The target was SpoIIAA-like from Halostagnicola kamekurae.

Target sequence: MPIAKVECVRSMLYTPLFTVDKEQLLWQECLCDLQSIAPDMAYYESDAITIEWDQSIEAVVMDWHSFASGDAYRNALEKGLDLVEEKGATNWLADLRDLGTVTQDDQEWTQEEWHPRAFDTTLSNIAVLQPESVVANMSVDDLVEEFGSNDNKSRIFSDRDEAESWLKAR

Starting nanobody, numbered sequentially like the target: QVQLQESGGGLVQAGGSLRLSCAVSGIIFSRADVYWYRQAPGKQRELVAIITSDGSTVYADSAKGRFTISRDNTKNTVYLQMDNLKPEDTAVYYCNAFVFMFEYWGQGTQVTVSS

The two are predicted to dock like this:
């Protein structure tokens, strides 16, 4: 995103930088132009995860890049729910192929603290990408596809395009 | 701690019936989809039946008409009623639960159908 291309215009903002008028003005104009011409930016990014809103599938996308535990894991899940609330999202796509094994302590935290809050959101369709070695029987996937659509649903995929197509159809 | 505990297996003569139970703790059971799988010696694990959190059911062809999956949310338990059992139904039966992004497995219960 070309930040240097922003043409700054006068505008007043809620974060006054009284020390430098030129910087305050440029800062305000850069934010405005980013919103008007700068499309998709990551909502949250860390060493372990990129979180984005994907308008084409109307989903919060949790793109894990590496193993995470403790605060790195838990803060990411909290940021995901923040984005769900911001967008009123019904779809969630979690790419877990690079996350590895979630620690027992983090699994317990997820089940006891995070799941109840996640189920109290607008989320209803959860697609989970796992390595092919983890994905369950193919006949199970076929049976679930034929049958499910009316409730909160979670499904495991090994192919990203299949997961995205499933979310689009919801 | 998450725990799936199967029970109800055993030895039964062909034509007989068994009811398997899967008691589930440590997850939000009302939101869990629960699966029954089976694995005979030297064979790959195969799906038997599914019951979703909303109570919808799906059966593999080998189970249709003979097996019935059900759930009791007050007891956090899923059942597999197996009628008209055949020797080819001999296997270790596993329950499996799926909630959000986590999958959990029980330890299995042996079903042996004698001819």
């Amino acid at each position: 995103m070309p930040i240097a291309k922003v043409e700054c215009v006068r505008s007043m903002l809620y974060t006054p930088l009284f020390t430098v008028d030129k910087e305050q003005l440029l800062w305000q104009e850069c934010l405005c132009d980013l919103q008007s011409i700068a499309p998709d930016m990551a909502y949250y990014e860390s060493d372990a995860i990129t979180i984005e809103w994907d308008q084409s599938i109307e989903a919060v996308v949790m793109d894990w890049h590496s193993f995470a535990s403790g605060d790195a894991y838990r803060n990411a899940l909290e940021k995901g729910l923040d984005l769900v609330e911001e967008k009123g999202a019904t779809n969630w796509l979690a790419d877990l192929r690079d996350l590895g094994t979630v620690t027992q302590d983090d699994q317990e935290w997820t089940q006891e603290e995070w799941h109840p809050r996640a189920f109290d959101t607008t989320l209803s369709n959860i697609a989970v990408l796992q390595p092919e070695s983890v994905v369950a029987n193919m006949s199970v996937d076929d049976l679930v596809e034929e049958f499910g659509s009316n409730d909160n649903k979670s499904r495991i995929f090994s192919d990203r395009d299949e997961a995205e197509s499933w979310l689009k159809a919801r | 701690q998450v725990q799936l505990q199967e029970s109800g297996g055993g030895l039964v003569q062909a034509g007989g019936s068994l009811r398997l139970s899967c008691a589930v703790s440590g997850i939000i059971f009302s939101r869990a989809d629960v699966y029954w799988y089976r694995q005979a010696p030297g064979k790959q694990r195969e799906l038997v039946a599914i019951i979703t959190s909303d109570g919808s059911t799906v059966y593999a062809d080998s189970a249709k008409g003979r097996f019935t999956i059900s759930r009791d949310n007050t007891k956090n338990t899923v059942y597999l009623q197996m009628d008209n059992l055949k020797p080819e139904d001999t296997a270790v039966y596993y329950c499996n639960a799926f909630v959000f992004m986590f999958e959990y497995w029980g330890q299995g219960t042996q079903v042996t159908v004698s001819s």

All structures and binding outcomes described here were computed, and none was measured.

## Round 1: V99P and F102Y

Changing the binder's CDR3 with V99P and F102Y produced a large predicted loss. In the starting design, V99 lay against target F119, and F102 against target V102, T110 and H115. The variant could not be placed reliably. Proline may have constrained the loop, or the tyrosine hydroxyl may have fitted poorly. The starting design remained the parent.

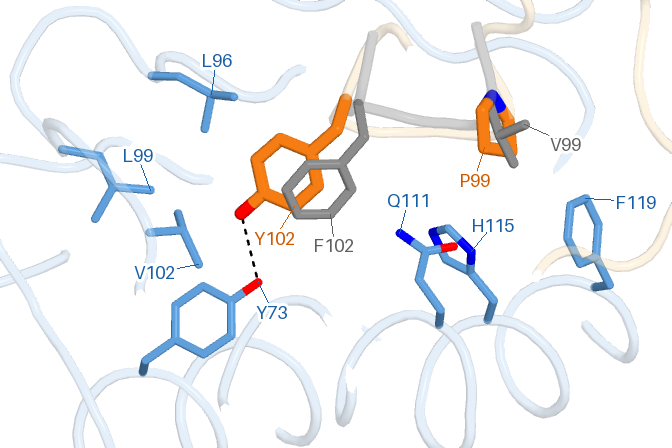
F102Y and V99P near target V102, H115 and F119, with old side chains gray, new ones orange and target residues blue. The close-ups each come from a single predicted structure, whose polar contacts are dashed; a bond that most other predictions lack is treated as absent in the text.

## Round 2: S56G and F100I

With S56G and F100I, the modelled interface deteriorated. Binder G56 lacked the serine's contact with target F147. I100 kept a backbone hydrogen bond to target S154 and still met W114, H115, F119 and I126, but no longer reached W92, A118 or L123. The smaller side chain probably filled this largely hydrophobic pocket less well. Both changes were dropped.

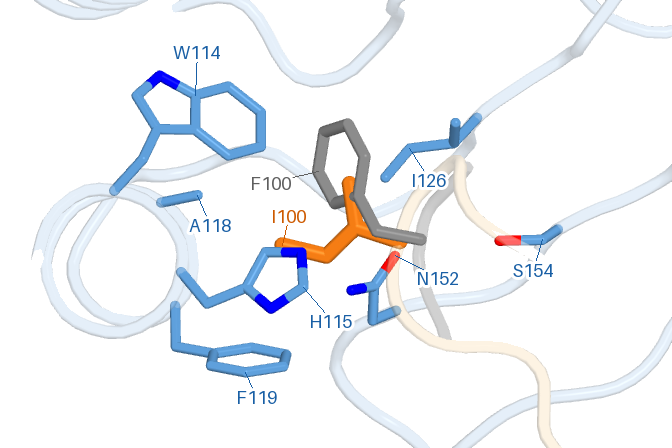
F100I among target W114, H115, F119 and I126.

## Round 3: S56D and Y104N

Predicted affinity was much higher with S56D and Y104N. Binder D56 made no lasting target contact, while N104 kept the hydrogen bond to target Q111 without the tyrosine's packing. The pose shifted, bringing binder I27, Y37 and F98 against target Q111, S139 and V140, respectively, and separating binder D54 from the like-charged target D151. The gain may have come from this repositioning, since neither new side chain added a contact. This variant became the parent.

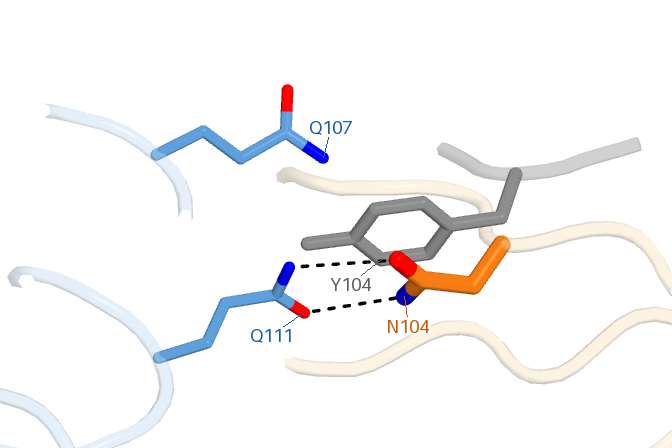
Y104N beside target Q107 and Q111.

## Round 4: V58T and F100E

The variant carrying V58T and F100E was far less likely to bind, by the model. Binder V58 had touched target F147, and F100 had occupied the pocket lined by target W92, W114 and I126. No dependable pose emerged. Burying a carboxylate among those residues would be costly, a plausible cause of the loss. The parent was retained.

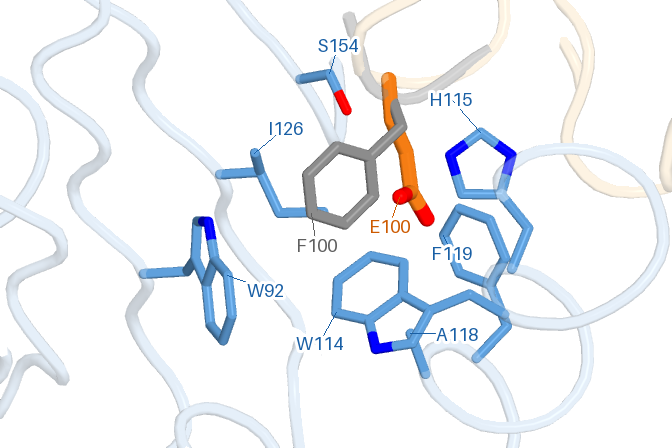
F100E near target W92, W114 and I126, with the variant laid onto the parent's pose.

## Round 5: D56R and F102W

D56R with F102W was predicted to bind much more weakly. Binder D56 had no consistent partner, whereas F102 nestled against target V102, Q107, T110, Q111 and H115. Tryptophan may have been too bulky there, but the variant's placement was too uncertain to tell. Neither change was kept.

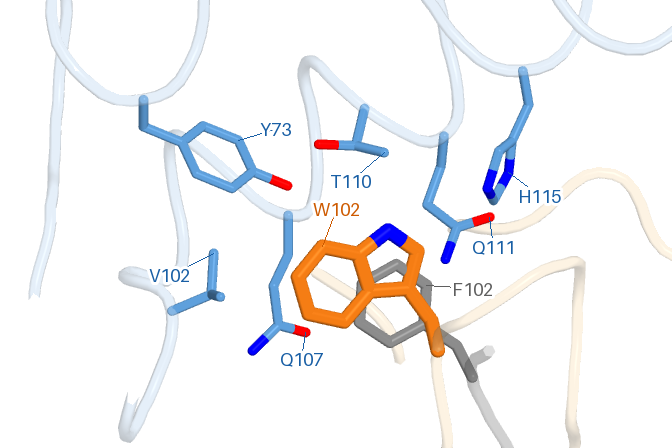
F102W near target V102, Q107, T110, Q111 and H115.

## Round 6: R31K and M101E

The modelled interface improved with R31K and M101E. Binder K31 stayed against target F119 but lost the arginine's hydrogen bond to that residue's backbone. Binder M101 had contacted only target V128 in the parent; E101 also reached L96 and hydrogen-bonded to H115. Glutamate seemed to suit this site by offering both a short hydrocarbon stretch and a polar tip. Binder F98 also gained contact with target M138. Both changes were carried into the new parent.

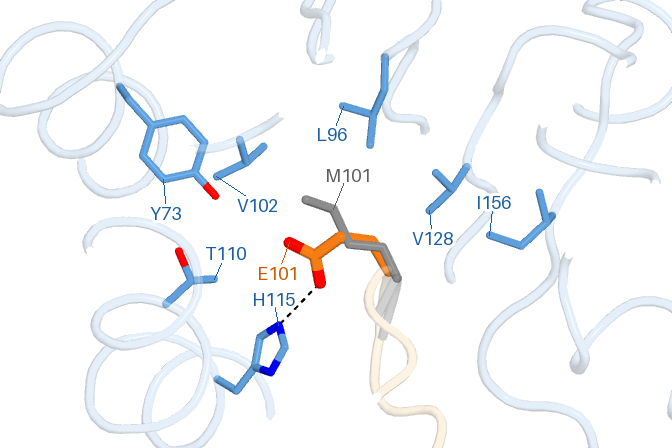
M101E with target L96, H115 and V128.

## Round 7: Y35M and F102M

Y35M and F102M together lowered predicted affinity. Binder Y35 had covered target S139, V140 and L143, but M35 only grazed S139 and L143. M102 lost target V102 and picked up H115, and binder N96 lost its hydrogen bond to target S139. Flexible methionines probably covered these surfaces less well than rings, despite new contacts elsewhere. The parent stood.

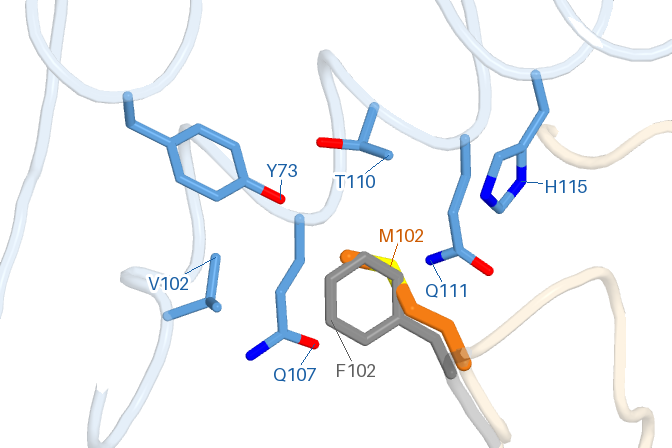
F102M beside target Q107, T110, Q111 and H115.

## Round 8: F98L and V99L

A large predicted loss followed F98L and V99L. Binder F98 had spanned target M138, V140, S154 and I156, while V99 met H115 and F119. The model found no convincing placement for the variant. Both positions stayed hydrophobic, which suggested that shape also mattered. The changes were discarded.

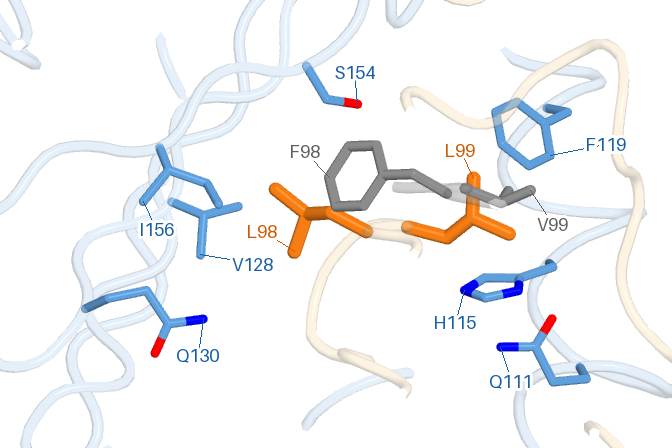
F98L and V99L near target H115, F119, S154 and I156.

## Round 9: I27L and D33E

With I27L and D33E in CDR1, the binder was less likely to bind, by the model. Binder L27 did not maintain the isoleucine's contact with target Q111, and E33 left target L143 and merely brushed S154. The pose moved, and binder Y35 lost target S139 and L143. These conservative changes apparently disturbed the fit and were not adopted.

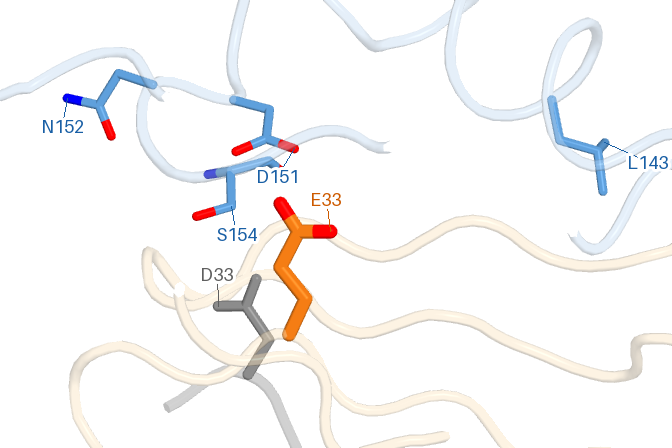
D33E near target L143 and S154.

## Round 10: N96Y and E103W

The modelled interface deteriorated sharply with N96Y and E103W. Binder N96 and E103 had both hydrogen-bonded to target S139, with E103 also bonding to its backbone. Y96 instead rested against target I156, and W103 against Q130 and V134. As the pose shifted, binder Q1, V2 and I27 lost their contacts around target Q111 and E112. The new aromatic packing seemed a poor substitute for the hydrogen bonds, and the parent was kept.

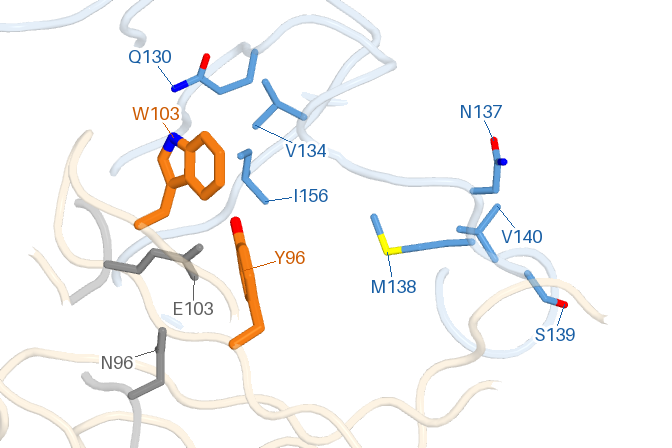
E103W and N96Y near target Q130, V134, S139 and I156.

## Round 11: K31W and T57D

Predicted affinity was much lower with K31W and T57D. Binder W31 kept target F119 and added S124, I126 and K153, while D57 gave up a marginal contact with target F147. Binder D54 gained a salt bridge to target K153, but binder D33 and Y35 both lost target L143, and Y35 also lost S139. Contacts gained in one area may have come at the expense of another. The parent was unchanged.

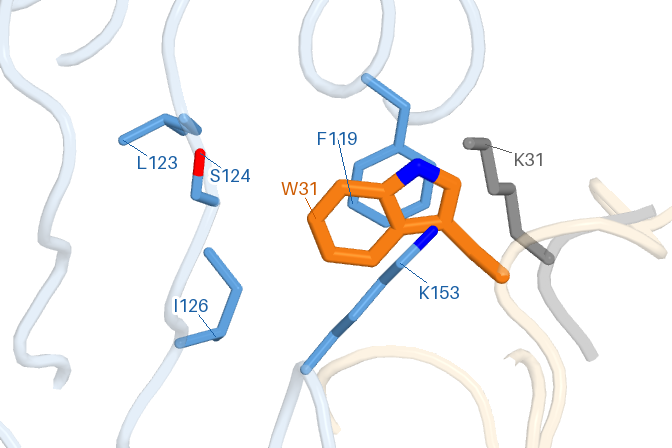
K31W against target F119, S124, I126 and K153.

## Round 12: E101Q and E103L

The combination of E101Q and E103L was predicted to bind more weakly. Binder Q101 preserved the glutamate's contacts, including the hydrogen bond to target H115. L103 touched target M138 and I156 but could not supply the side-chain hydrogen bonding to S139, and binder D33 and Y35 again lost target L143. This pointed toward position 103, although the missing charge at 101 may also have mattered. Both glutamates were retained.

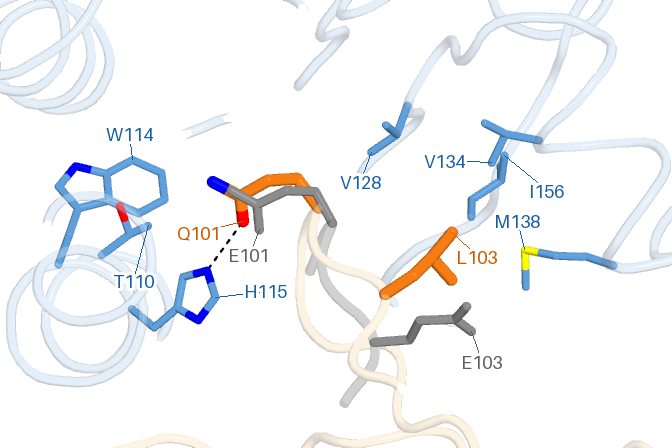
E101Q and E103L with target H115, V128, M138 and I156.

## Round 13: V99L and E101M

V99L and E101M gave a large predicted loss. Binder L99 met target H115 and F119, as valine had. The restored M101 contacted target L96 and V128 but made no hydrogen bond to H115, and binder Y37 lost its bond to target D142. The result fitted a preference for a polar tip at 101, though leucine at 99 had also accompanied the predicted loss in round 8. Neither change was carried forward.

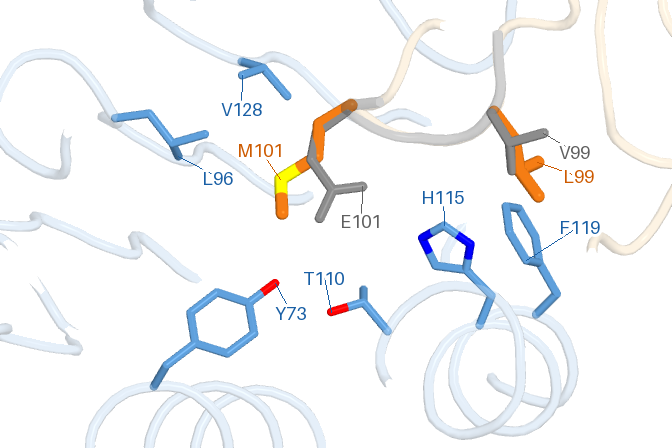
E101M and V99L near target L96, H115, F119 and V128.

## Round 14: T52I and F100Y

By the model, T52I with F100Y was much less likely to bind. Binder T52 had rested on target F147, and F100 in the pocket around target W92 and W114. The variant had no trustworthy pose. The pocket may have offered no partner for a hydroxyl, but an effect of I52 could not be excluded. The parent stayed in place.

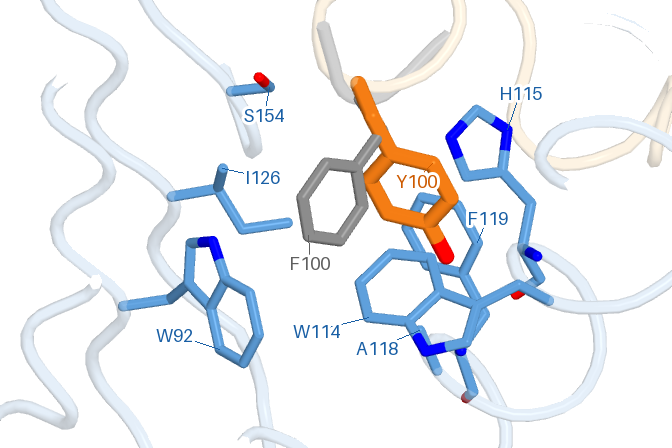
F100Y near target W92, W114 and I126, with the variant laid onto the parent's pose.

## Round 15: I27V and V99A

Predicted affinity fell steeply with I27V and V99A. Binder I27 had contacted target Q111, and V99 target H115 and F119. Shortening both side chains probably removed useful packing, although the resulting pose was too uncertain to confirm this. Both changes were rejected.

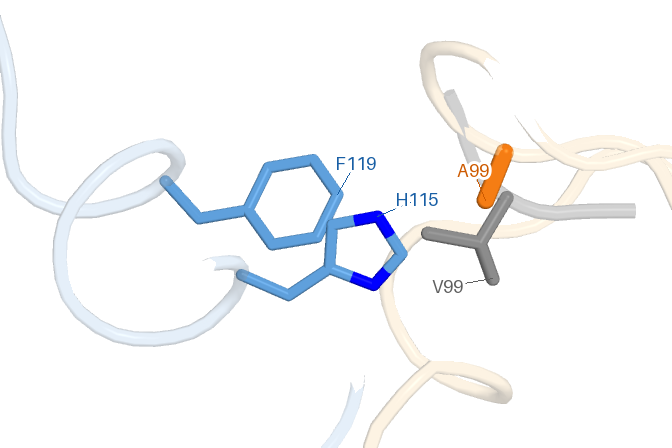
V99A beside target H115 and F119.

## Final design and target preferences

The best design was the parent from round 6, carrying R31K, S56D, M101E and Y104N. It had a confidently modelled interface and was predicted to bind much more tightly than the starting nanobody.

Final sequence: QVQLQESGGGLVQAGGSLRLSCAVSGIIFSKADVYWYRQAPGKQRELVAIITSDGDTVYADSAKGRFTISRDNTKNTVYLQMDNLKPEDTAVYYCNAFVFEFENWGQGTQVTVSS

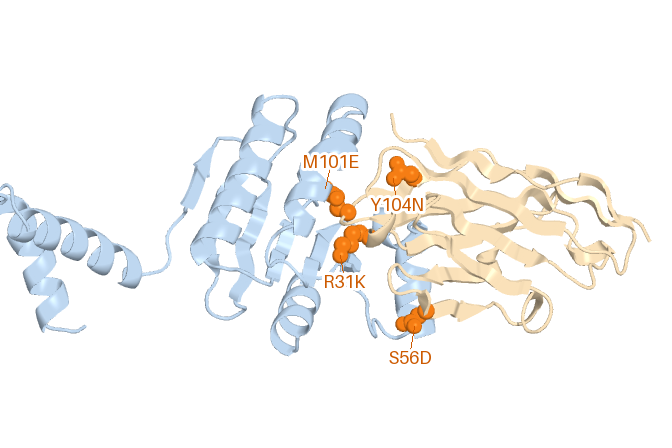
The final complex, with the target pale blue, the binder pale orange and side chains that differ from the start as orange spheres.

Because changes came in pairs, preferences at single positions remained inferences. The predictions favored a hydrophobic core in the binder's CDR3: F98 over target M138, V140 and I156, V99 against H115 and F119, F100 in the W92 and W114 pocket, and F102 beside V102 and T110. Around it, they favored hydrogen bonds from binder E101 to target H115, from N96 and E103 to S139, and from N104 to Q111. Outside CDR3, they favored keeping binder I27 against target Q111, and D33 and the ring of Y35 against target L143.

The predictions argued against resizing the core side chains, adding a charge or hydroxyl at binder position 100, and replacing the polar partners of target S139 and H115 with hydrophobic or bulky aromatic residues.